# Mutating a nanobody against a PemK/MazF-like toxin

The starting design was a 125-residue nanobody set against a PemK-like, MazF-like toxin from a type II toxin-antitoxin system of Halobacteria. All structures and binding outcomes here came from computational prediction, and none was measured in an assay.

Target sequence: MSDHNFDHERGEVVWYPALFADYDRPFLIVSTDDHPFYRDEYVALSITTTDLEASIRIGEDDWVIGELPKESHVKPWNPAIVKADEILSVAGAVTTDLVDRAVDDLASICGRGPEYER

Starting nanobody: QVQLQESGGGLVQAGGSLRLSCAASGHVSDIQAMGWFRQAPGKEREFVGAINWSSGGTSYADSVKDRFTISRDNAKNTVYLEMNNLKPEDTAVYYCAAWLKGRPGGGRPAFVDYWGQGTQVTVSS

Residues are numbered sequentially along each chain, without an antibody numbering scheme. The nanobody's three CDR loops converged on the target loop holding V64 and I65. CDR3 also reached target E12, V90 and G92, while framework residues Y60 and K65 met target T96 and D100. Each mutant was made from the best design so far, called the baseline, and compared with it.

## Q to R at position 32, T to A at position 58

Binding-wise, the mutant with Q to R at position 32 and T to A at position 58 was predicted to be severely impaired. In CDR1, Q32 had rested on target I65 and hydrogen-bonded to the G66 backbone. In CDR2, T58 had paired backbones with target T96. The mutant had no reliable placement, and the two mutations' effects could not be separated.

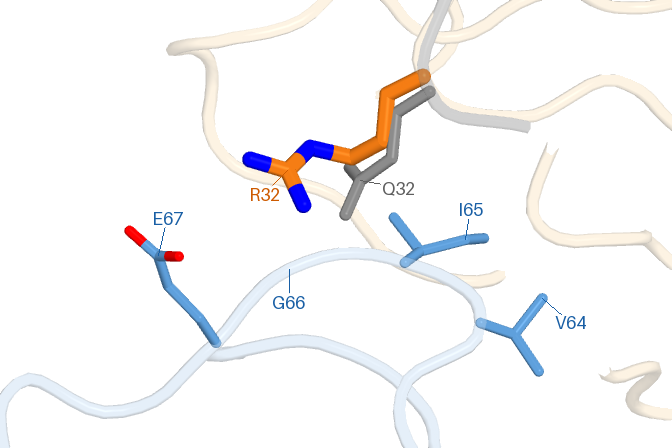
Q to R at position 32 near target V64, I65, G66 and E67, with the old side chain gray, the new one orange and the target blue. Dashes in these pictures mark polar contacts in a single prediction; the description keeps to bonds found in a majority of the models.

## Q to W at position 32

On its own, Q to W at position 32 greatly destabilized the modelled complex, leaving its arrangement uncertain. Tryptophan, like arginine, is larger than glutamine and lacks its amide, so the spot beside target I65 and G66 may need that particular size and hydrogen bonding.

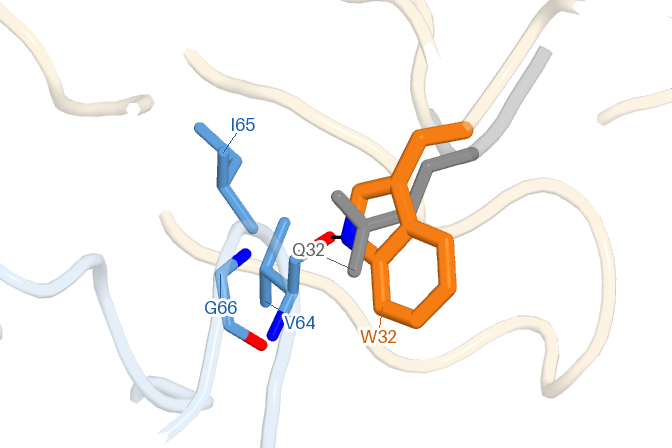
Q to W at position 32, with target V64, I65 and G66.

## W to H at position 99

Relative to the baseline, W to H at position 99 hardly altered the predicted association. Histidine lay against target I65 as tryptophan had, and nanobody A33 gained contact with I65 too. A smaller ring apparently sufficed at this CDR3 position, but the baseline kept W99.

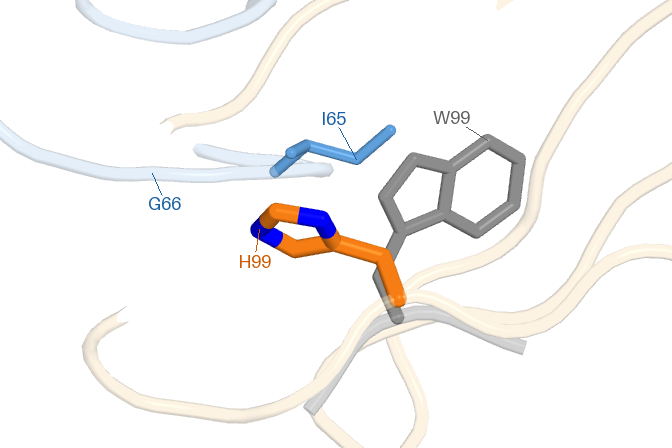
W to H at position 99, with target I65 and G66.

## S to A at position 59

The mutant with S to A at position 59 showed improved predicted binding and became the baseline. Both side chains sat against target V64, so the contacts alone did not explain the gain. Plausibly, a methyl group suited the hydrophobic valine better than a hydroxyl, which is costly to bury without a partner.

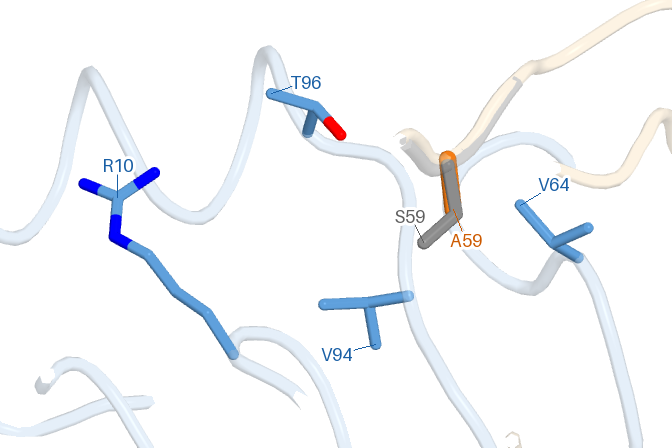
S to A at position 59, among target R10, V64, V94 and T96.

## A to K at position 33, I to L at position 51

Together, A to K at position 33 and I to L at position 51 sharply destabilized the predicted complex. Nanobody A33 had nestled against target V64, which I51 only grazed, and the mutant could not be positioned with confidence. A long, charged lysine in alanine's space seemed the likelier problem, though it was not tested alone.

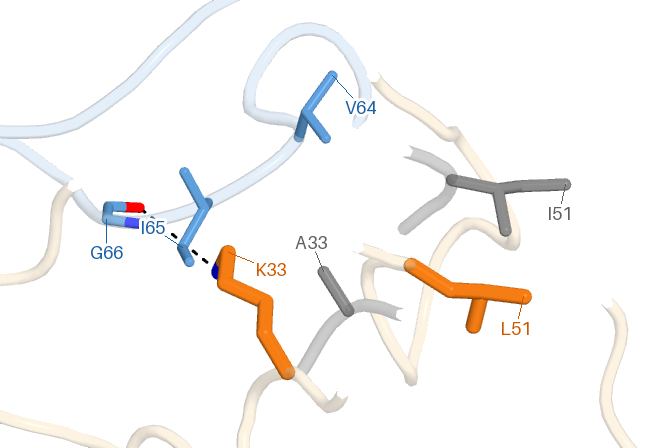
A to K at position 33 and I to L at position 51, near target V64, I65 and G66.

## N to M at position 52, G to D at position 57

Against the baseline, N to M at position 52 with G to D at position 57 greatly weakened the computed association, and no dependable pose emerged. In CDR2, N52 had lain on target V64 and hydrogen-bonded to the backbone of W63 and V64, bonds that methionine's side chain cannot reproduce. Aspartate also added bulk and charge where G57 had skimmed target V64 and T95. Either could have been responsible.

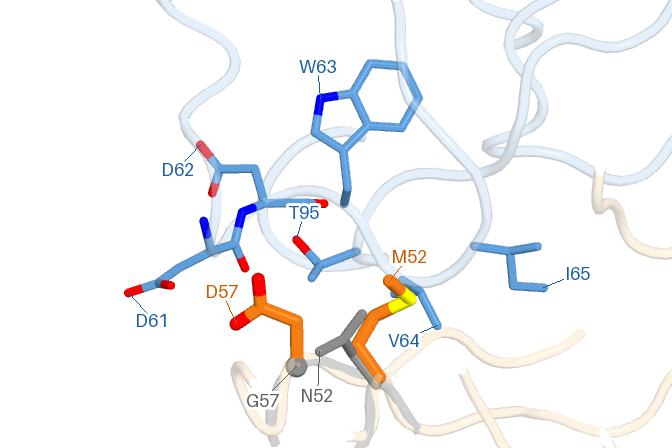
N to M at position 52 and G to D at position 57, overlaid on the earlier pose near target W63, V64 and T95.

## G to Q at position 105, G to S at position 106

Predicted binding was badly impaired by G to Q at position 105 with G to S at position 106. In CDR3, G105 had made a backbone hydrogen bond with target G92, and G106 had brushed E12, I65 and V90. The mutant's placement was unresolved. Glycines allow tight turns and close approaches, which this loop may have needed.

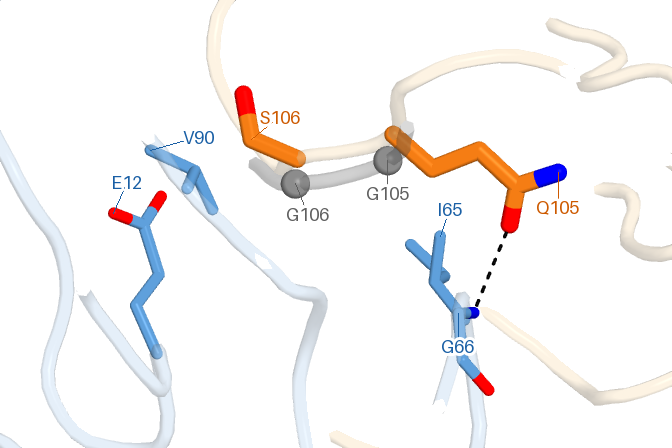
G to Q at position 105 and G to S at position 106, with target E12, I65, G66 and V90.

## A to L at position 50, N to Q at position 52

Combining A to L at position 50 with N to Q at position 52 strongly destabilized the modelled complex, again without a trustworthy pose. Nanobody A50 had been just within reach of target V64 and I65, perhaps leaving too little room for leucine. Glutamine kept the amide of N52, but its extra carbon could have misaligned the bonds to the target backbone.

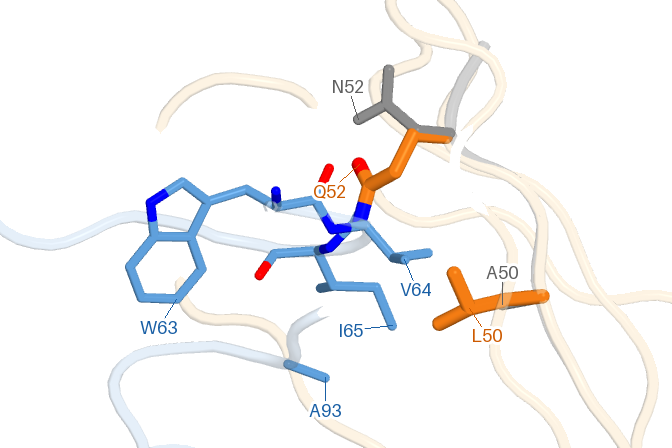
A to L at position 50 and N to Q at position 52, superimposed on the earlier pose near target W63, V64, I65 and A93.

## G to A at position 105, A to S at position 110

Compared with the baseline, G to A at position 105 with A to S at position 110 weakened the predicted association. A105 leaned on target I65 and lost glycine's backbone bond to G92. Position 110 had no persistent target contact either way. That pointed toward the added methyl at 105, although an effect of S110 on loop shape remained possible.

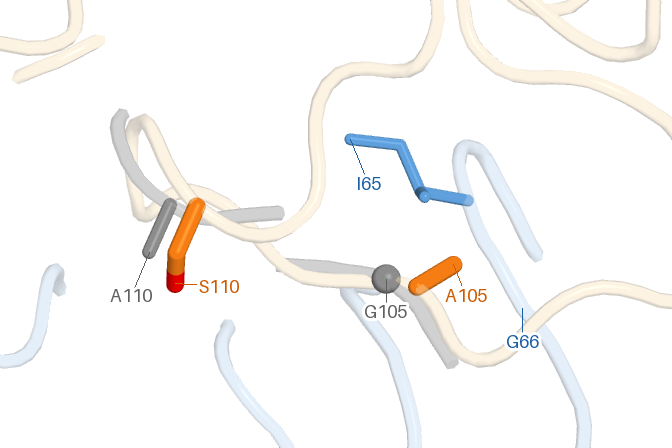
G to A at position 105 and A to S at position 110, with target I65 and G66.

## A to S at position 33, S to K at position 55

Binding was predicted to improve with A to S at position 33 and S to K at position 55, and this mutant became the baseline. Where A33 had simply packed against target V64, serine hydrogen-bonded to its backbone. In CDR2, K55 kept the old serine's contact with target D61 and reached E60 to form a salt bridge. A positive charge suited this acidic helix, though either mutation might have contributed.

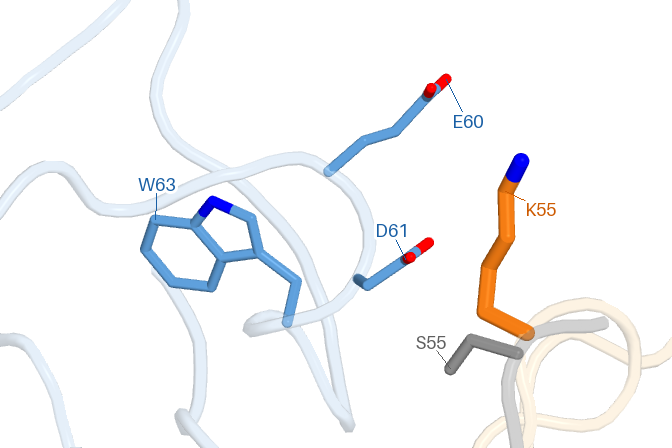
S to K at position 55, with target E60, D61 and W63.

## T to H at position 58, G to L at position 105

The pairing of T to H at position 58 and G to L at position 105 heavily destabilized the computed complex. H58 preserved the backbone bond to target T96, while L105, like alanine before it, traded the G92 bond for packing on I65. Nanobody R108 picked up target H8, and A59 lost V64. Every replacement of G105 had now accompanied a predicted loss, suggesting that glycine mattered, although none was made alone.

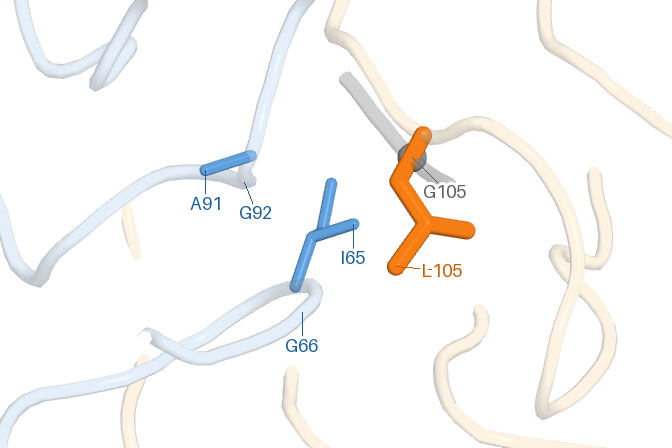
G to L at position 105, with target I65, G66, A91 and G92.

## G to L at position 107, F to Y at position 111

Relative to the baseline, G to L at position 107 with F to Y at position 111 greatly strengthened the predicted association, and both were carried forward. L107 retained glycine's backbone hydrogen bond to target E12 and added packing against E9, E12 and A93. Leucine probably filled vacant space beside the alanine and the glutamates' nonpolar stems. Y111 sat on target V90 as phenylalanine had, and nanobody R108 gained a salt bridge to target D7.

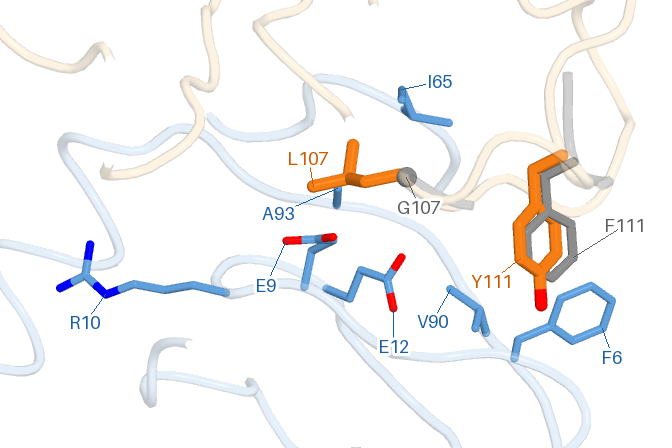
G to L at position 107 and F to Y at position 111, with target E9, E12, V90 and A93.

## S to A at position 33, Y to F at position 111

Predicted binding was essentially unchanged by two reversions, S to A at position 33 and Y to F at position 111. A33 lost the hydrogen bond and only brushed target V64 and I65, while F111 stayed on V90. Nanobody F47 regained contact with target E9, but A59 lost V64 and R108 lost a salt bridge to E9. The two hydroxyls seemed dispensable, implying that K55 and L107 had supplied most of their pairs' gains. The baseline kept S33 and Y111.

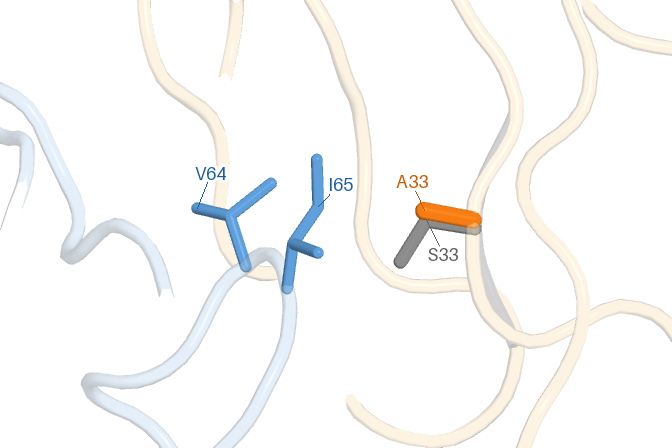
S to A at position 33, with target V64 and I65.

## P to Y at position 104

Changing P to Y at position 104 left the modelled complex about as stable as before, and it was not adopted. Proline had grazed target V90, and tyrosine only grazed V90 and A91, suggesting a tolerant edge position. New contacts of nanobody F47 with target E9, and of L107 with I65, brought no clear benefit.

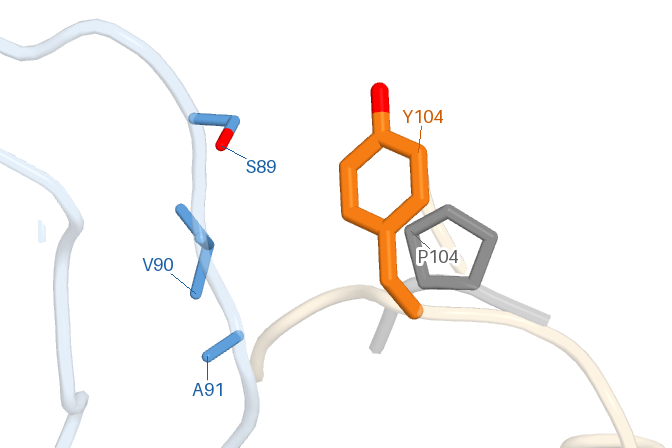
P to Y at position 104, with target S89, V90 and A91.

## W to K at position 99, Y to M at position 111

Against the baseline, W to K at position 99 with Y to M at position 111 weakened the computed association. K99 kept only a slight touch on target I65, and M111 made no lasting target contact, giving up V90. Nanobody A59 also lost V64, while F47 gained E9. Rings had been interchangeable at both positions, so flexible chains probably covered these hydrophobic residues less well.

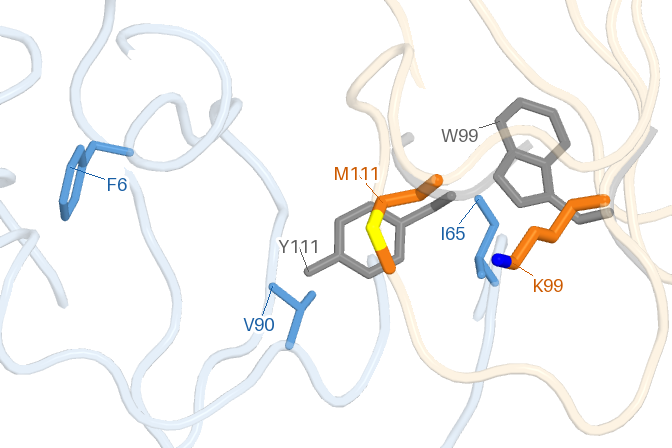
W to K at position 99 and Y to M at position 111, with target F6, I65 and V90.

## What this target wants from a binder

The best design carried S33, K55, A59, L107 and Y111. It was predicted to bind far better than the start, with a confidently modelled interface.

Final nanobody: QVQLQESGGGLVQAGGSLRLSCAASGHVSDIQSMGWFRQAPGKEREFVGAINWSKGGTAYADSVKDRFTISRDNAKNTVYLEMNNLKPEDTAVYYCAAWLKGRPGGLRPAYVDYWGQGTQVTVSS

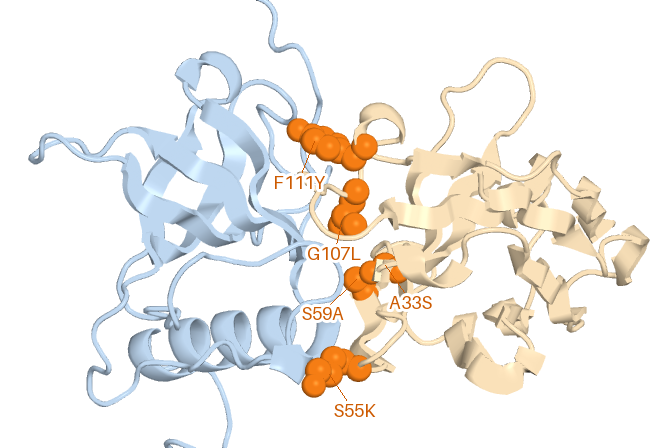
The final complex, with the target pale blue, the nanobody pale orange and side chains that differ from the start as orange spheres.

The predictions favored a close fit around target W63 to G66. That meant keeping nanobody Q32 and N52 to hydrogen-bond to the backbone, with alanine or serine at 33, alanine at 59 and a ring at 99. They also favored lysine at 55 facing target E60, leucine at 107 against E9, E12 and A93, and an aromatic residue at 111 on V90.

The design retained backbone bonds from G105 to target G92 and from T58 and Y60 to T96, plus salt bridges from K65 to target D100 and from R108 to D7 and E9. The predictions argued against bulkier residues crowding target V64 and I65, any replacement of G105, and flexible chains in place of the rings at 99 and 111, though most of that evidence came from paired mutations.